# Mutant Notebook: A Minibinder Against Coactosin-like Protein

Target, coactosin-like protein from Neoptera: MALPTSLDKEAIREAYEDIRSNLTDNEWAVFKFDGLKIVCAAKGLGFDEFCAEFADNERAFGYIRIQMGDEMSKRSKFLFLTWIGPEVGVMQRAKMSTDKSIIKDVINE

Starting minibinder, the first template: DDEEEEEEFFKIALEKAKKIKKISYLDIELQSNGFFPFTARYKKGEYYAYFKGKDGKLRIYKLNQ

The predicted pose of the binder on its target:
């Protein structure tokens, strides 16, 4: 039996809505594990800053708005990322598929 | 038409995501119409993108050419 994952649902939904609906200037949000709890660990601007959040010893999820197109026809698309760093142990790595489904259900509520 | 645009957009987004370290597991999903029809995964030192079209066929692209 895997240990149950919990979430800071309010913070996660607020961050998702912030990015999805462009409520602030933030372009991305990153969710990480505080023990067994998934929390919103960071929000920000810039793609390089987003990439820096994915550390070798961490599991993380990302949600990022990417704008494409020319200046007359810009469109926004959204990516959901699942990261498992190379230093993450076997038990946490094995849990990540289930944990991904859990956070995606909260976002899609 | 919209599906083709989304696939092209996904490939561009994946090129950007390669700046994230490529040695481990990275899964990238394009959110479209409340579904995530595209997935990219890093395996065996290479990125593979999976796109399921409206025809139901799963297409696999090797992105590190």
């Amino acid at each position: 039996m895997a240990l149950p994952t919990s979430l800071d649902k309010e913070a996660i939904r607020e961050a998702y809505e912030d990015i999805r609906s462009n409520l602030t200037d933030n372009e991305w949000a990153v969710f990480k594990f505080d023990g067994l709890k998934i929390v919103c660990a960071a929000k920000g601007l810039g793609f390089d800053e987003f990439c820096a959040e994915f550390a070798d010893n961490e599991r993380a999820f990302g949600y990022i708005r990417i704008q494409m197109g020319d200046e007359m026809s810009k469109r926004s698309k959204f990516l959901f990322l699942t990261w498992i760093g190379p230093e993450v142990g076997v038990m946490q790595r094995a849990k990540m598929s289930t944990d991904k489904s859990i956070i995606k259900d909260v976002i899609n509520e | 038409d919209d599906e083709e645009e989304e696939e092209e957009f996904f490939k561009i987004a994946l090129e950007k995501a390669k700046k994230i370290k490529k040695i481990s597991y990275l899964d990238i999903e394009l959110q479209s119409n409340g579904f995530f029809p595209f997935t990219a995964r890093y395996k065996k030192g290479e990125y593979y993108a999976y796109f399921k079209g409206k025809d139901g066929k799963l297409r696999i692209y090797k992105l590190n050419q």

Every structure and every binding effect described here comes from computer modelling, and none of it has been tested at the bench.

## 1. F36L

Phe36 sits in a loop of the binder. The model cannot place the template reliably against the target, so no contact can be assigned to this side chain. The mutation keeps the position nonpolar but swaps an aromatic ring for a smaller, branched chain.

Predicted affinity falls, and the template keeps Phe36. Leu36 has no dependable contacts either, so the interface does not explain the drop. Loss of the ring is a possible cause.

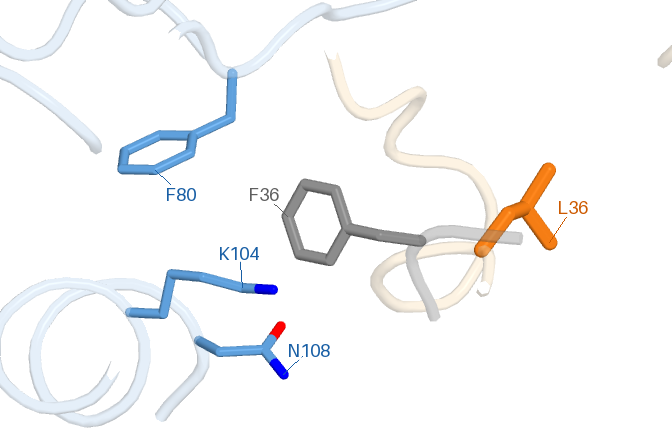
Close-up of F36L, with the old side chain in gray, the new one in orange and the target's Phe80, Lys104 and Asn108 in blue. Each close-up shows one of several predicted models, with close polar atoms joined by dashes; some don't hold up in repeat predictions, and the text doesn't count them.

## 2. A17S + Y25W

Ala17 lies in the binder's first helix and Tyr25 in its first strand. Neither has a readable contact, because the template's pose is still uncertain. A17S adds a small polar group, while Y25W replaces one aromatic side chain with a bulkier one.

The pair is predicted to be damaging, and both mutations are dropped. The new residues cannot be placed with confidence. Tryptophan's extra bulk may be hard to fit, but the two changes came together and neither can be blamed alone.

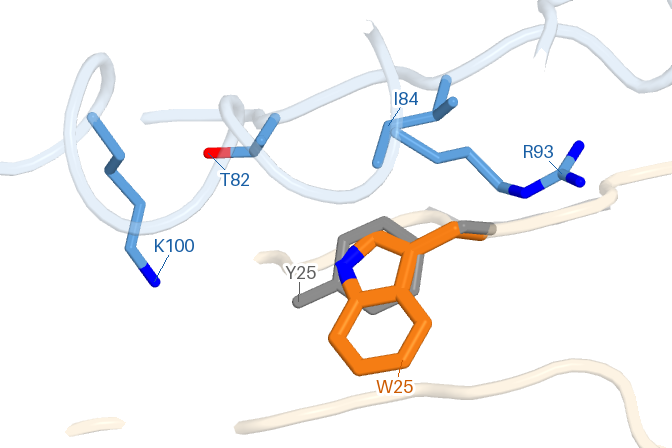
Close-up of Y25W, with the target's Thr82, Ile84, Arg93 and Lys100 drawn.

## 3. A13L + E29L

This mutant puts leucine at two places: position 13 in the helix, where alanine is small, and position 29 in the first strand, where glutamate is negatively charged. What either original residue touches is unknown.

Predicted affinity is lower than the template's, which stays unchanged. The modelled pose remains unreliable. One plausible cost is the negative charge lost at position 29, though the larger side chain at position 13 could matter as much.

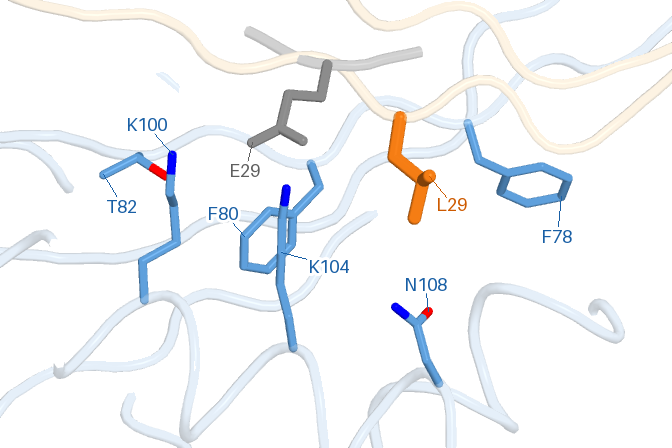
Close-up of E29L, with the target's Phe78, Phe80, Thr82, Lys100, Lys104 and Asn108 drawn.

## 4. E5M + K16D

Both positions are in the helix. E5M trades a negative charge for a flexible, nonpolar chain; K16D turns a positive charge into a negative one. The template gives no trustworthy contacts for Glu5 or Lys16.

The model again scores the mutant below the template, so Glu5 and Lys16 remain. No reliable contacts appear for Met5 or Asp16. The altered charge pattern along the helix may be unfavorable, but the pair does not show which change matters.

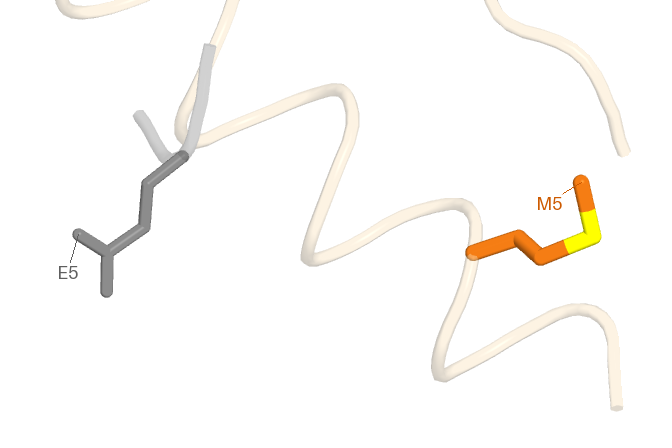
Close-up of E5M, with the old binder laid onto the new pose; no target residue is close enough to be drawn.

## 5. F36Y

Here the loop residue Phe36 is changed on its own once more. Tyrosine keeps the aromatic ring and adds a polar hydroxyl group. The contacts of Phe36 are still unresolved.

This mutation, too, is predicted to be damaging, and phenylalanine is retained. Leucine kept the position nonpolar without a ring, and tyrosine keeps the ring but adds polarity. Perhaps the site favors a side chain that is both aromatic and fully nonpolar, though no contact confirms it.

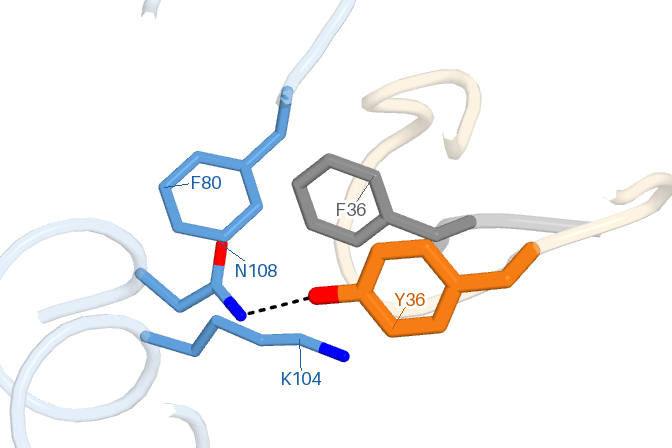
Close-up of F36Y, with the target's Phe80, Lys104 and Asn108 drawn.

## 6. E6D + I28E

Glu6 is in the helix, and E6D shortens it while preserving its charge. Ile28 is in the first strand, and I28E replaces a nonpolar side chain with a charged one. Neither starting residue has a contact that can be trusted.

Predicted affinity falls, leaving the template as it was. The mutant's pose is also uncertain. I28E is the more drastic chemical change and may be the costlier one, but that is only an inference from a combined test.

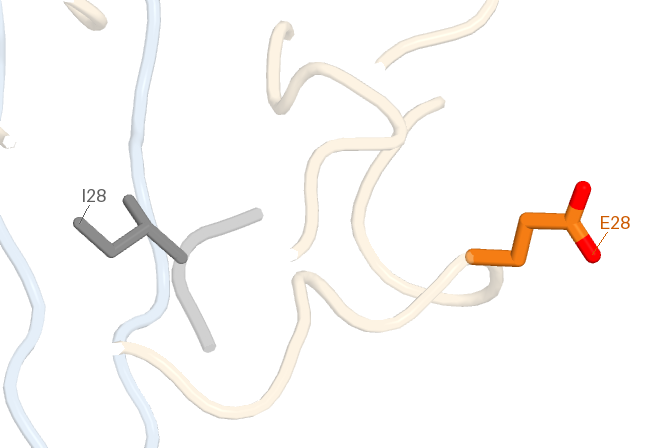
Close-up of I28E, with the old binder laid onto the new pose; no target residue is close enough to be drawn.

## 7. F9R + L30I

Phe9, in the helix, becomes a long, positively charged arginine. Leu30, in the first strand, becomes isoleucine, a nonpolar residue of the same size but different shape. Their contacts in the template cannot be read.

The mutant is predicted to bind less well, and neither mutation is kept. No dependable interface emerges. Swapping an aromatic residue for a charged one is the likelier source of trouble, although L30I is not cleared by this result.

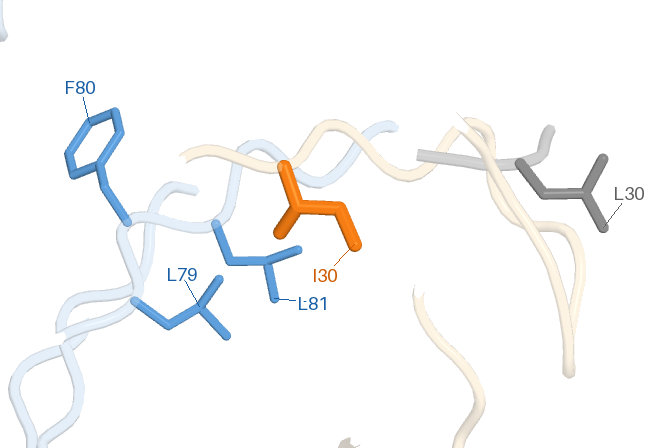
Close-up of L30I, with the old binder laid onto the new pose and the target's Leu79, Phe80 and Leu81 drawn.

## 8. K21Y + D27H

Lys21 is a positively charged loop residue, replaced here by aromatic tyrosine. Asp27 is a negatively charged residue of the first strand, replaced by histidine. The template's uncertain pose hides the role of both.

Predicted affinity is lower, so Lys21 and Asp27 are retained. The contacts offer no explanation. Each mutation removes a clear charge, and losing one or both may weaken the modelled attraction to the target.

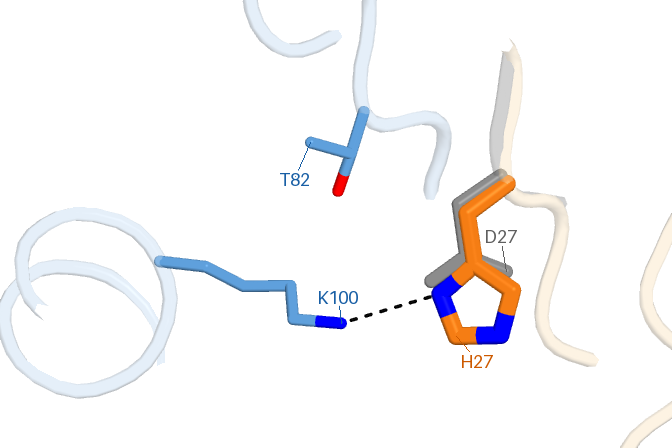
Close-up of D27H, with the target's Thr82 and Lys100 drawn.

## 9. A17D + K19Q

Two helix positions change. A17D introduces a negative charge in place of a small nonpolar group, and K19Q removes a positive charge while remaining polar. No contact is established for Ala17 or Lys19.

The pair is predicted to be damaging; the template does not move. Asp17 and Gln19 have no reliable placement. Both mutations make the helix more negative, which may suit this target poorly, but their effects cannot be separated.

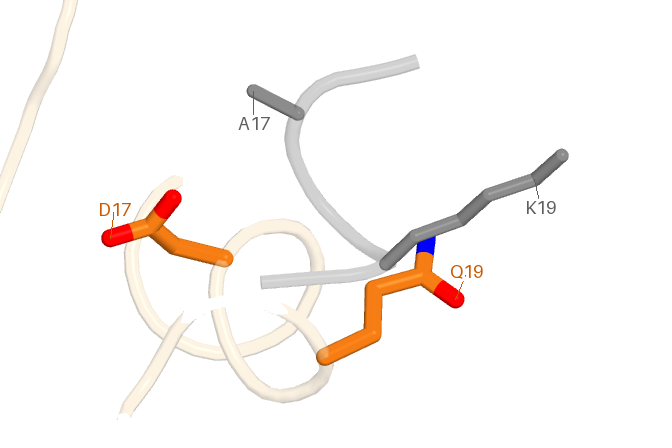
Close-up of K19Q and A17D, with the old binder laid onto the new pose; no target residue is close enough to be drawn.

## 10. A17G + Y25F

Ala17 is tried as glycine, which has no side chain beyond a hydrogen. In the first strand, Y25F removes tyrosine's hydroxyl while leaving the ring. What the original residues contribute at the interface remains unresolved.

Predicted affinity falls, and both mutations are set aside. There are still no contacts to interpret. Glycine tends to loosen helices, so A17G may carry some of the cost, but this mutant does not isolate it.

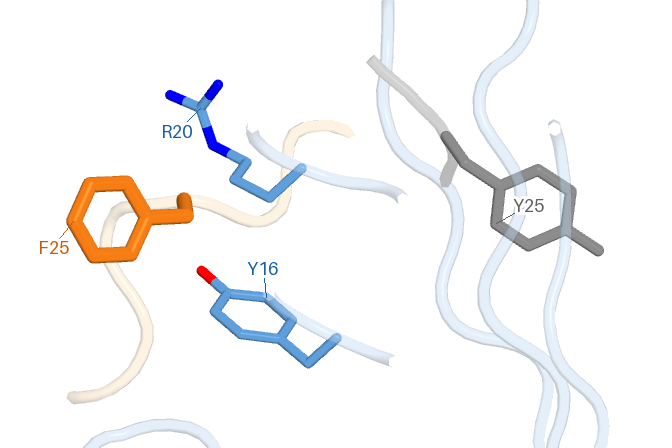
Close-up of Y25F, with the old binder laid onto the new pose and the target's Tyr16 and Arg20 drawn.

## 11. F9Q

Phe9 is now mutated alone. Glutamine replaces its nonpolar ring with an uncharged polar chain at the same point in the helix. The template's contacts there are not yet known.

The change is predicted to be damaging, so Phe9 stays. Since nothing else was altered, the loss belongs to this substitution. It suggests that the position benefits from nonpolar, aromatic character, although the uncertain pose cannot show how.

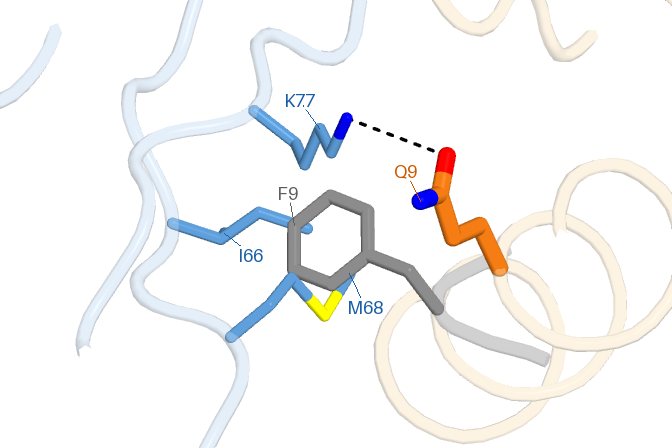
Close-up of F9Q, with the target's Ile66, Met68 and Lys77 drawn.

## 12. E5W + L26R

Glu5, near the start of the helix, becomes a large aromatic residue. Leu26, in the first strand, gives up its nonpolar side chain for a positively charged one. Neither original residue has an interpretable contact.

The model ranks this mutant lower, and the template is unchanged. Trp5 and Arg26 gain no dependable position. Placing a charge where leucine stood may be unfavorable, but E5W could also contribute.

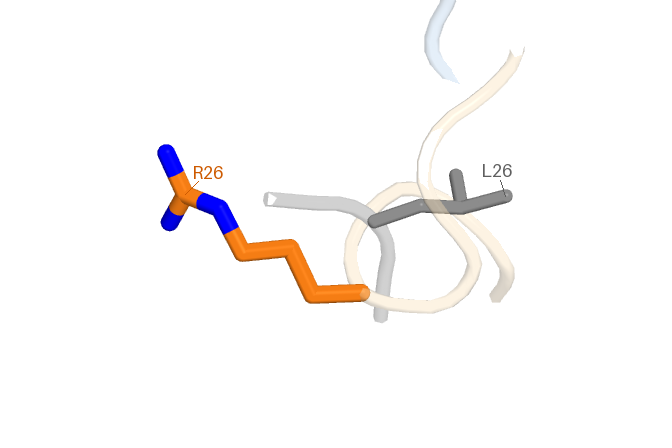
Close-up of L26R, with the old binder laid onto the new pose; no target residue is close enough to be drawn.

## 13. K16V + Y25F

K16V replaces a long, positively charged helix residue with a compact nonpolar one. Y25F returns, now with a different partner. In the template, the contacts of Lys16 and Tyr25 are still unreadable.

Predicted affinity rises sharply, and both mutations enter the template. The model now shows a confident interface: Val16 rests against the target's Phe47, while Phe25 packs against Ile84 and pairs with it backbone to backbone. Nonpolar surfaces meeting may explain part of the gain. Credit stays shared, since neither mutation was tested alone and Y25F did not help alongside A17G.

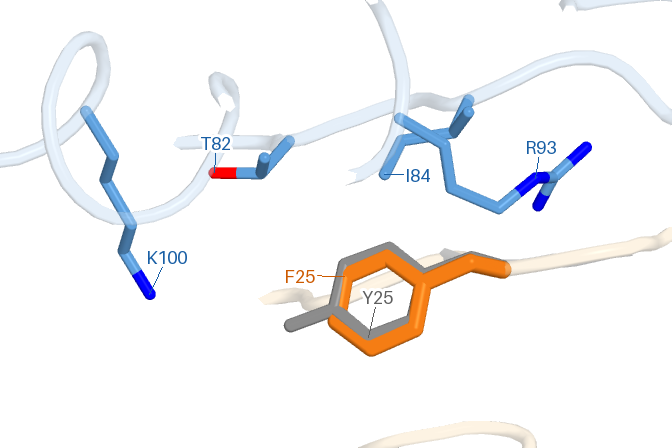
Close-up of Y25F, with the target's Thr82, Ile84, Arg93 and Lys100 drawn.

## 14. I12M + L26Q

The template's contacts can now be read. Ile12, in the helix, packs against the target's Ile66 and Met68. Leu26, in the first strand, covers Leu81 and Trp83. I12M keeps a nonpolar side chain but makes it more flexible; L26Q makes the other position polar.

Predicted affinity drops by a large margin, so Ile12 and Leu26 stay. The confident placement disappears, along with the contacts it supported. Polar glutamine is probably a poor substitute against Leu81 and Trp83, though I12M may share the blame.

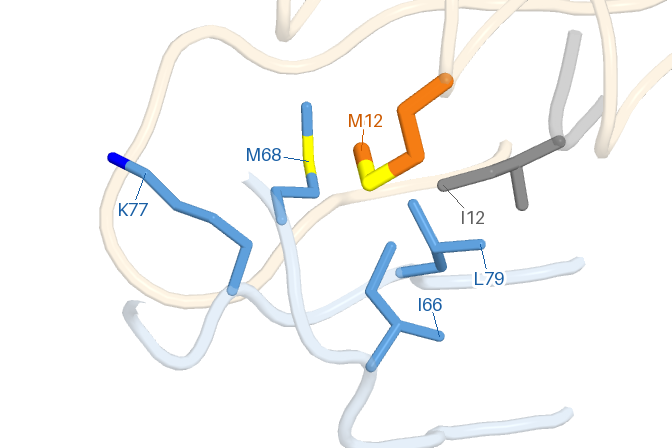
Close-up of I12M, with the variant laid onto the earlier design's pose and the target's Ile66, Met68, Lys77 and Leu79 drawn.

## 15. I23F

Ile23 occupies the loop between the helix and the first strand, where it packs against the target's Trp83. The mutation gives this nonpolar position an aromatic ring.

The single change is predicted to be advantageous by a plain margin, and Phe23 joins the template. It still packs against Trp83, perhaps with a broader aromatic surface. Nearby, Lys22 gains a backbone hydrogen bond to Trp83 and contact with Pro86, while Ser24 gains backbone pairing with Ile84 but loses its contact with Pro86 and its hydrogen bond to Arg93.

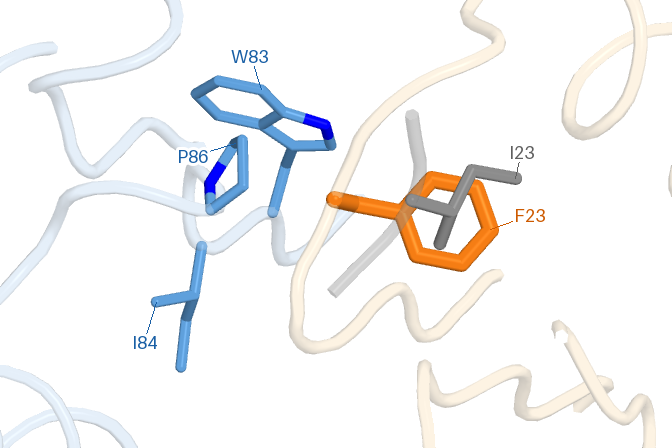
Close-up of I23F, with the target's Trp83, Ile84 and Pro86 drawn.

## 16. E8H

Glu8, in the helix, packs against the target's Met68, and its side chain hydrogen-bonds to the backbone of Gly69. Histidine offers a ring in place of the acidic group.

Predicted affinity falls, and Glu8 is kept. His8 still packs against Met68, but the hydrogen bond to Gly69 is gone. That missing polar contact is the likely reason.

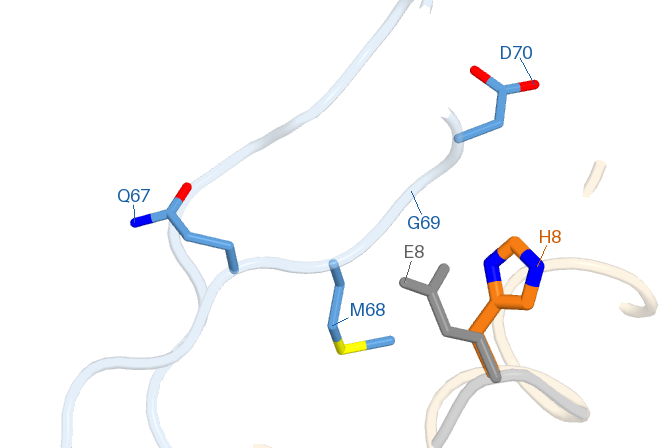
Close-up of E8H, with the target's Gln67, Met68, Gly69 and Asp70 drawn.

## The final template

The best design overall is the template from mutant 15, carrying K16V, I23F and Y25F. Its predicted affinity is far higher than the starting design's.

Final minibinder: DDEEEEEEFFKIALEVAKKIKKFSFLDIELQSNGFFPFTARYKKGEYYAYFKGKDGKLRIYKLNQ

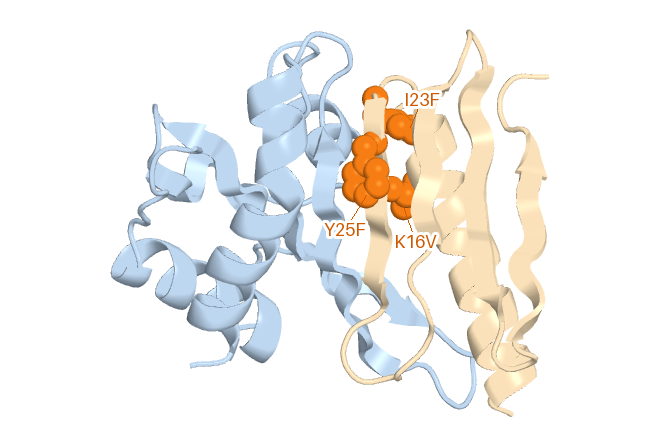
The whole final complex, with the target in pale blue, the binder in pale orange and the side chains that differ from the start shown as orange spheres.

## What this target wants from a binder

The predictions favor a nonpolar face on the binder's helix. Phe9 packs against the target's Leu79, Ile12 against Ile66 and Met68, Val16 against Phe47, and Ile20 against Cys51, Phe54 and Trp83. Position 9 has the clearest support, because glutamine alone was unfavorable there. Valine at 16 succeeded only together with Y25F, so its own share is unknown.

The loop and first strand continue this surface. Phe23 suits Trp83, as the isolated I23F gain suggests. Phe25 meets Thr82 and Ile84, Leu26 meets Leu81 and Trp83, and Ile28 meets Leu79 and Leu81. These positions appear to want nonpolar side chains, aromatic at 23 and 25. Polar or charged replacements at 26 and 28 appeared only in losing pairs, so they are best avoided with some caution.

Charged residues work around that core. Glu5 pairs with Lys77, Lys19 with Asp48, Lys22 with Asp56, Asp27 with Lys100, and Glu29 with Lys100 and Lys104. Matching opposite charges looks sensible here, although mutations at 5, 19, 27 and 29 were never tested alone. Glu8 has firmer support: its hydrogen bond to Gly69 is worth preserving.

Phe36 also deserves to stay, since leucine and tyrosine each lowered predicted affinity, even though it makes no listed contact with the target. The modelled recipe is therefore a nonpolar center, charges matched at its edges, and restraint where the contacts cannot explain a loss.